# Mutating a nanobody against a Fels-1 prophage-like protein

The starting design is a 126-residue nanobody modelled against a Fels-1 prophage-like protein from *Photobacterium*, possibly a single domain of it.

Target sequence: MALFVGFGWVQATPELGGSVYSPDKGVICDKVSGFCVDQYGISMGFTKEFLGQDAETKLMEKINQAGTEKFDAARYTFSNSVYCDSEQRTCFEDYDSDNLASDYIQILFPE

Starting design: EVQLVESGGGLVQPGGSLRLSCAASGRTLSFLFAAWYRQAPGKGRELVAGINPSGKTKYADSVKGRFTISRDNAKNTLYLQMNSLRPEDTAVYYCAAGDFGGFGPNPYDEDDMQYWGQGTLVTVSS

Predicted structure:
Amino acid sequence: MALFVGFGWVQATPELGGSVYSPDKGVICDKVSGFCVDQYGISMGFTKEFLGQDAETKLMEKINQAGTEKFDAARYTFSNSVYCDSEQRTCFEDYDSDNLASDYIQILFPE
Amino acid sequence: EVQLVESGGGLVQPGGSLRLSCAASGRTLSFLFAAWYRQAPGKGRELVAGINPSGKTKYADSVKGRFTISRDNAKNTLYLQMNSLRPEDTAVYYCAAGDFGGFGPNPYDEDDMQYWGQGTLVTVSS
């Protein structure tokens, strides 16, 4: 099936921009970047659950290629350039923007 | 496995315009962070402009308002329209792309770009 033809019922998730969506409470996924996050950051488990085994495998490969020096599960950027820092519990529309990505913050860091 | 081939460089007078092209093969640019970098003689390579998978663009301060990055997904080609050229714009211009996805704040960090073209020379003579 085309990605959206057999899957019309998932279209109503909160609009977060492009391929980025929230499949469950406290979770945001990015189909283009191939990862999901929760309040602690990049989640291999949610990536497998919502994006599938192939996505989890590819994410592990990217992490291994980057090495421990570059990989930080708590600081990440989505394919639409929204940047989040799970240690600071905040998100911005871009890594160099002062504009908060409030919808992301409310999903990931509701308190 | 991704090849990037730049074209469109040349000699131009100050105030002139030039359009650079970067034809990509092997992977679809619309799934990658794509960018133009430049390196002037004796200087380090610097980001000129970038475009992310969603189509959002970024520009170096020195080129804002004069340069426009764009992507034609049907042709799998990245463009840089350069207007109001200055002698300081003289450099080798490189097309680059990367499957950044998730690693830190800046997707246009030069060290994170996986694929590079060989460059095209732009000379702006005063």

Numbering runs sequentially along each chain. The nanobody's CDR2 lies across target residues Ser79 to Ser81 and points lysines toward the target's Asp94 and Asp96. CDR3 follows the target strand around Thr77 and sets its own Phe103 against a neighboring helix. All structures and outcomes here come from prediction rather than measurement.

## K56R

Can arginine stand in for Lys56 in CDR2? Computed binding goes down sharply. Both residues form a salt bridge with target Asp94, but arginine loses lysine's hydrogen bond to the target's Glu93 backbone. Binder Gly102 also loses its backbone bond to target Thr77, so keeping the charge appears insufficient.

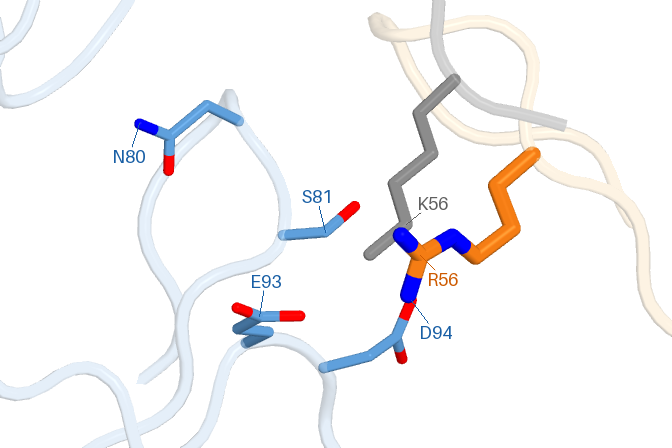
K56R is shown near target Asn80, Ser81, Glu93 and Asp94, with the old side chain gray, the new one orange and target residues blue. Each close-up shows one of several predicted models, with close polar atoms joined by dashes; the text follows the consensus of the predictions, so the two can differ.

## K58D

What if the charge at CDR2 position 58 is reversed? This is predicted to be severely damaging. Lys58 pairs with target Asp94 and Asp96 and leans on Tyr95, whereas the variant cannot be placed reliably. Repulsion from that acidic loop is a likely cause.

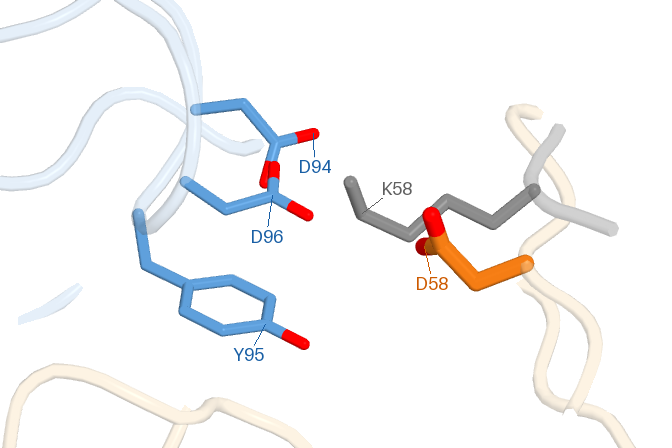
K58D is shown with target Asp94, Tyr95 and Asp96.

## F100H

How does histidine fare in place of Phe100 in CDR3? It is computed to be favorable, and this variant becomes the parent sequence. Either ring only grazes target Thr77. Binder Asn52 gains a hydrogen bond to the target's Asn80 backbone, while binder Asn106 and Pro107 lose interactions with target Tyr95. These shifts do not clearly explain the gain.

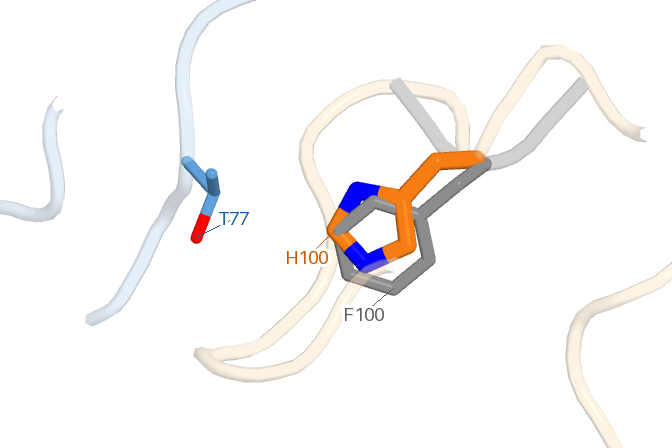
F100H is shown beside target Thr77.

## P105G

What happens when Pro105 in CDR3 becomes glycine? Computed binding goes down. The backbone still bonds to target Thr77, but the ring's packing against target Tyr83 and Tyr95 disappears, as does binder Gly104's bond to Thr77. Another glycine may also make this loop too flexible.

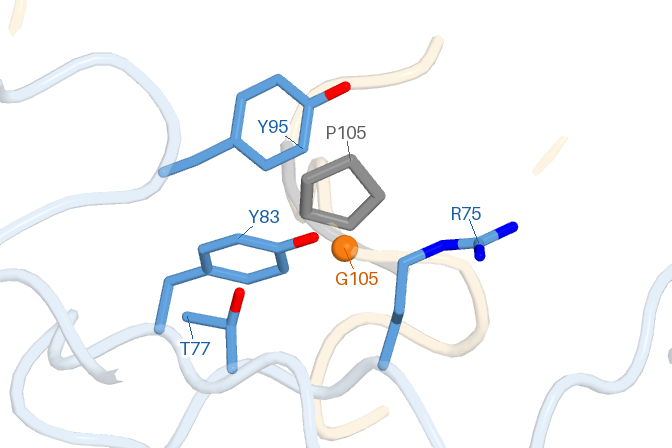
P105G is shown with target Arg75, Thr77, Tyr83 and Tyr95.

## P53T

Could threonine replace Pro53 in CDR2? The mutation is expected to hurt badly. Proline rests against target Val32 and Ser79. Threonine keeps the Val32 contact and hydrogen-bonds to Ser79's backbone instead, while binder Ser54 loses touch with target Asn80. Proline's rigidity may matter more than the added bond.

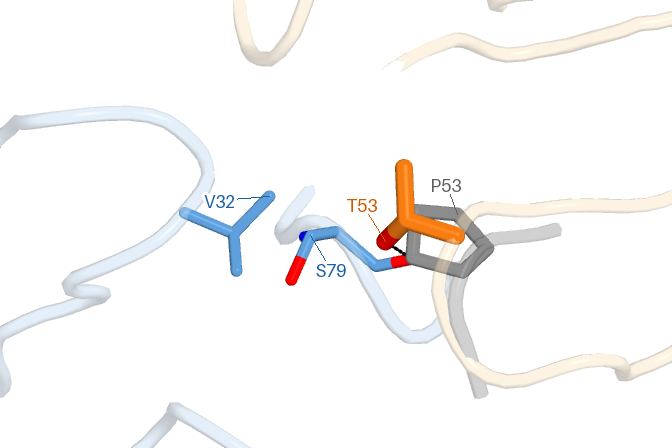
P53T is shown with target Val32 and Ser79.

## N106F

What does phenylalanine do at CDR3 position 106? It is computed to be highly unfavorable. Asn106 sits against target Tyr95 in the parent sequence, but no dependable arrangement emerges for the variant. Although aromatic rings can stack, this spot may lack room for one.

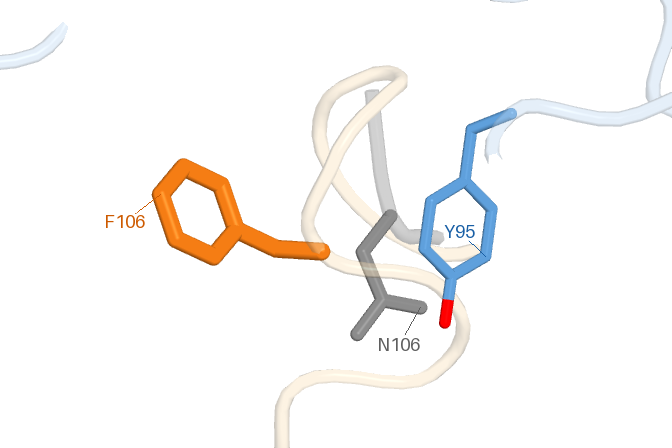
N106F is laid onto the earlier design's pose, beside target Tyr95.

## P107L

Does leucine suit the place of Pro107 in CDR3? Computed binding drops steeply. Proline touches target Thr77 in the parent sequence, and with leucine the nanobody's placement becomes uncertain. Leucine is also nonpolar, but is larger and may fail to hold the loop's shape.

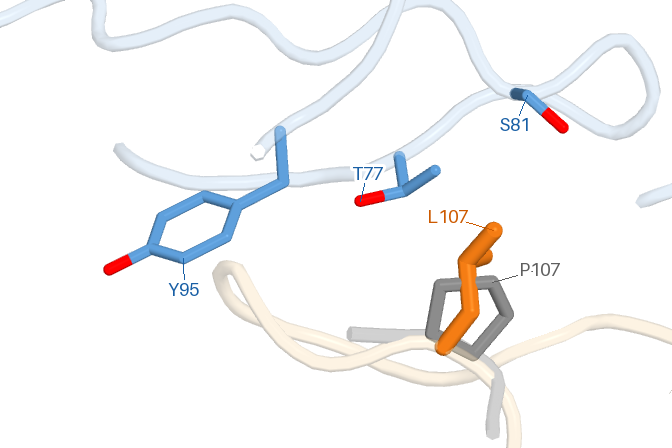
P107L is shown with target Thr77, Ser81 and Tyr95.

## N52D

What if Asn52 in CDR2 becomes aspartate? The mutation is predicted to be advantageous and joins F100H in the parent sequence. Aspartate keeps the contact with target Asn80 and the hydrogen bond to Ser81, adds contact with Ser79, and bonds to the backbone of Ser81 instead of Asn80.

A carboxylate is a strong acceptor for backbone NH and hydroxyl groups. That may outweigh the loss of binder Lys56's salt bridge to target Asp94.

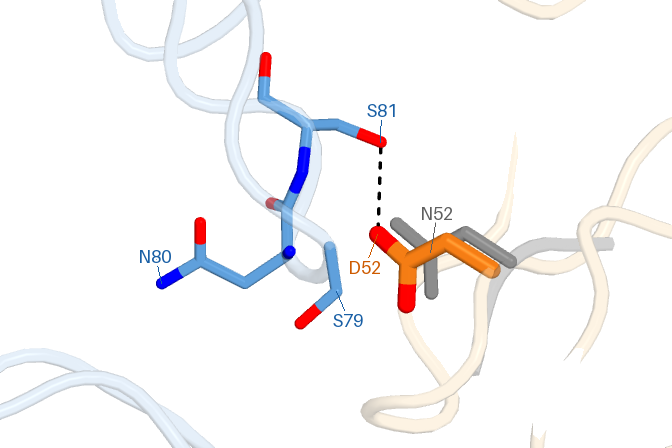
N52D is shown with target Ser79, Asn80 and Ser81.

## D112Y

How does tyrosine compare with Asp112 in CDR3? Computed binding goes up, and the mutation is carried forward. Aspartate has no lasting target contact, whereas tyrosine lies against target Lys70 and hydrogen-bonds to its backbone.

Binder His100 now meets target Gln65 and Ala66, and binder Phe103 forms a backbone bond with target Asp72. These additions seem to outweigh losses at the target's Arg75, Asp94 and Tyr95.

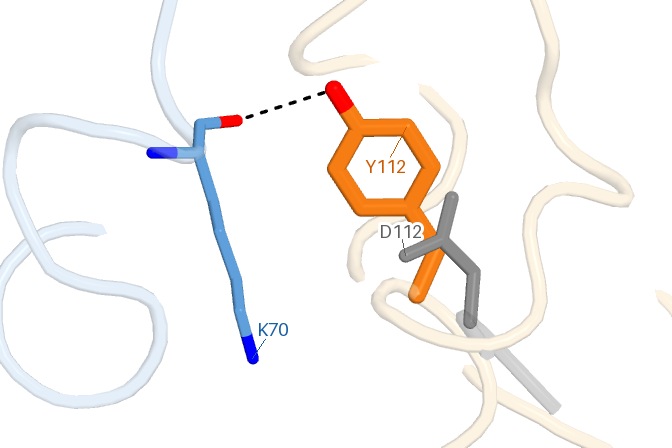
D112Y is shown beside target Lys70.

## P105V

Can valine do the job of Pro105 in CDR3? It is computed to be unfavorable. Valine preserves proline's contacts with target Thr77, Tyr83 and Tyr95 and adds Arg75. Despite further gains elsewhere, binder His100 leaves the target helix and binder Phe103 loses its bond to target Asp72. Together with the glycine variant, this suggests that proline's backbone constraint matters.

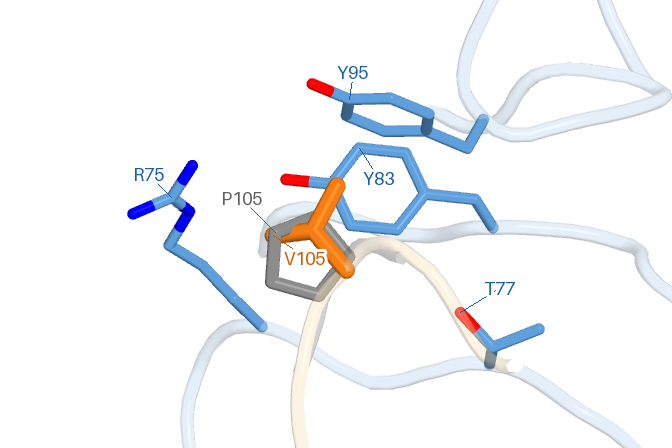
P105V is shown with target Arg75, Thr77, Tyr83 and Tyr95.

## K58H

What about histidine for Lys58 in CDR2? It is predicted to be tolerated, with little change, and the parent sequence keeps lysine. The salt bridge to target Asp96 vanishes and histidine finds no stable partner, while binder Asn106 regains target Tyr95. The bridge seems dispensable here, so K58D may have suffered mainly from its negative charge, though it was made in an earlier parent sequence.

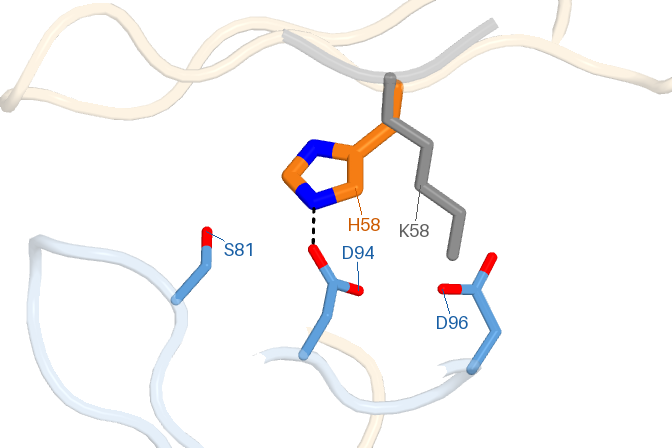
K58H is shown with target Ser81, Asp94 and Asp96.

## D99N

What follows from changing Asp99 in CDR3 to asparagine? Computed binding falls a long way. Aspartate only brushes target Lys62 in the parent sequence, while asparagine hydrogen-bonds to it. However, binder His100 loses target Gln65 and Ala66, and binder Phe31 loses target Val32. The negative charge may help position the loop near Lys62, though the direct contacts do not explain so large a drop.

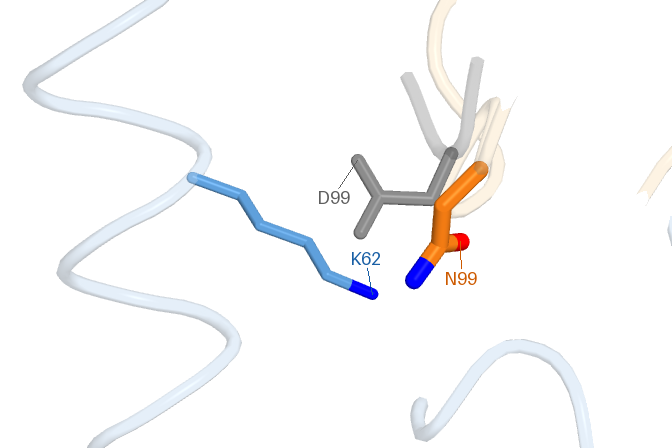
D99N is shown beside target Lys62.

## F31Y

Does adding a hydroxyl to Phe31 in CDR1 matter? Computed binding stays about level, and the parent sequence is unchanged. Both rings rest against target Val32, and the hydroxyl gains no target partner.

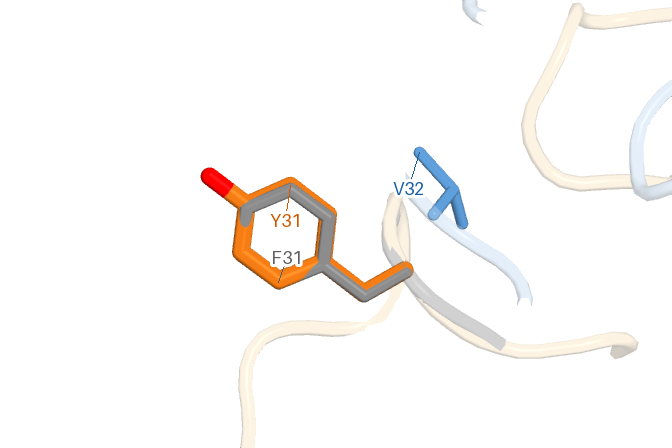
F31Y is shown beside target Val32.

## Y112E

Can glutamate take over from Tyr112 in CDR3? It is predicted to be very damaging. Tyrosine's packing and hydrogen bond with target Lys70 are lost, and binder Asp52 loses interactions with target Ser79 and Ser81. Like the original aspartate, glutamate forms no persistent contact, suggesting that this lysine is better met by a ring than by an opposite charge.

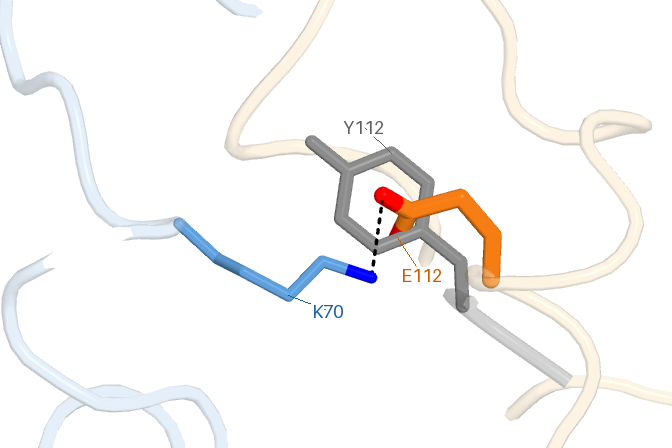
Y112E is shown beside target Lys70.

## G101H

What if Gly101 in CDR3 becomes histidine? The mutation is expected to hurt. Glycine scarcely meets target Thr77, while histidine touches and hydrogen-bonds to target Ser33. Yet binder Gly102 loses its backbone bond to Thr77, and binder His100 and Tyr112 lose some packing. Accommodating the side chain probably shifts the loop.

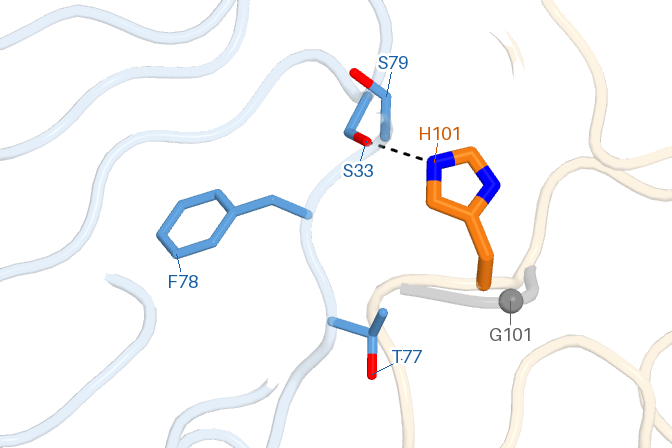
G101H is shown with target Ser33, Thr77, Phe78 and Ser79.

## G104E

How does glutamate fare in place of Gly104 in CDR3? Computed binding goes down. Glycine's backbone hydrogen bond to target Thr77 gives way to a faint contact, and no salt bridge forms with nearby target Arg75. Binder His100 and Phe103 also lose interactions, so the loop may need a shape that glycine adopts more easily.

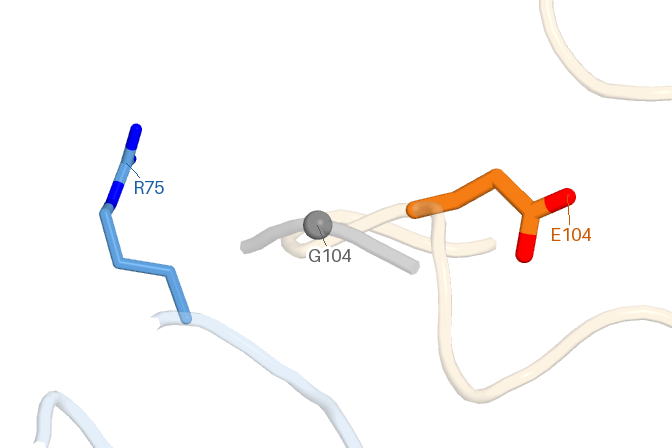
G104E is shown beside target Arg75.

## F100H+N52D+D112Y

Which variant ranks highest overall? It is F100H+N52D+D112Y, whose computed binding is far above that of the starting design and whose interface is predicted with confidence.

Final sequence: EVQLVESGGGLVQPGGSLRLSCAASGRTLSFLFAAWYRQAPGKGRELVAGIDPSGKTKYADSVKGRFTISRDNAKNTLYLQMNSLRPEDTAVYYCAAGDHGGFGPNPYDEDYMQYWGQGTLVTVSS

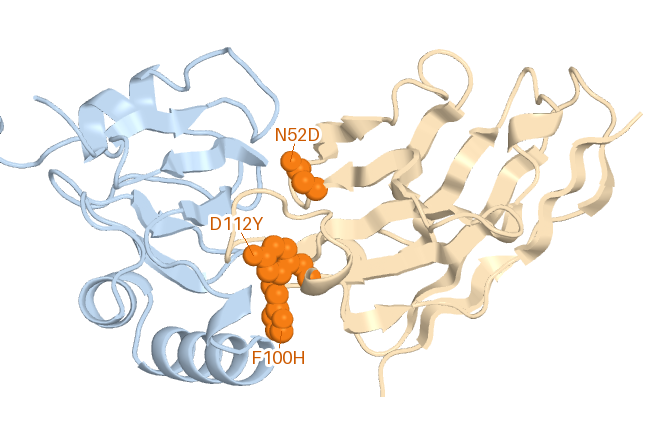
The final complex is shown with the target pale blue, the binder pale orange and the side chains that differ from the start as orange spheres.

## What does this target want from a binder?

The predictions favor a CDR3 whose backbone hydrogen-bonds to the target strand at Thr77. That appears to call for glycine at binder positions 101 and 104, proline at 105 and 107, and a modest side chain at 106. Binder Phe103 fills a largely nonpolar patch around target Leu59, Ile63, Ala66 and Phe71, although no variant tests it. Toward the target's helical face, the preferred binder residues are aspartate at 99, histidine at 100 and tyrosine at 112, where it can lie along target Lys70.

In CDR2, the predictions favor aspartate at 52 as an acceptor for target Ser81, a rigid proline at 53, and lysine at 56 reaching target Glu93 and Asp94. Binder position 58 accepts lysine or histidine, and CDR1 position 31 accepts phenylalanine or tyrosine.

They argue against acidic residues at binder positions 58 and 112, arginine at 56, added bulk at 101, 104 or 106, and replacing the interface prolines. A new hydrogen bond needs to be weighed against the whole interface: P53T, D99N and G101H each make one, yet each loses contacts elsewhere and lowers computed binding.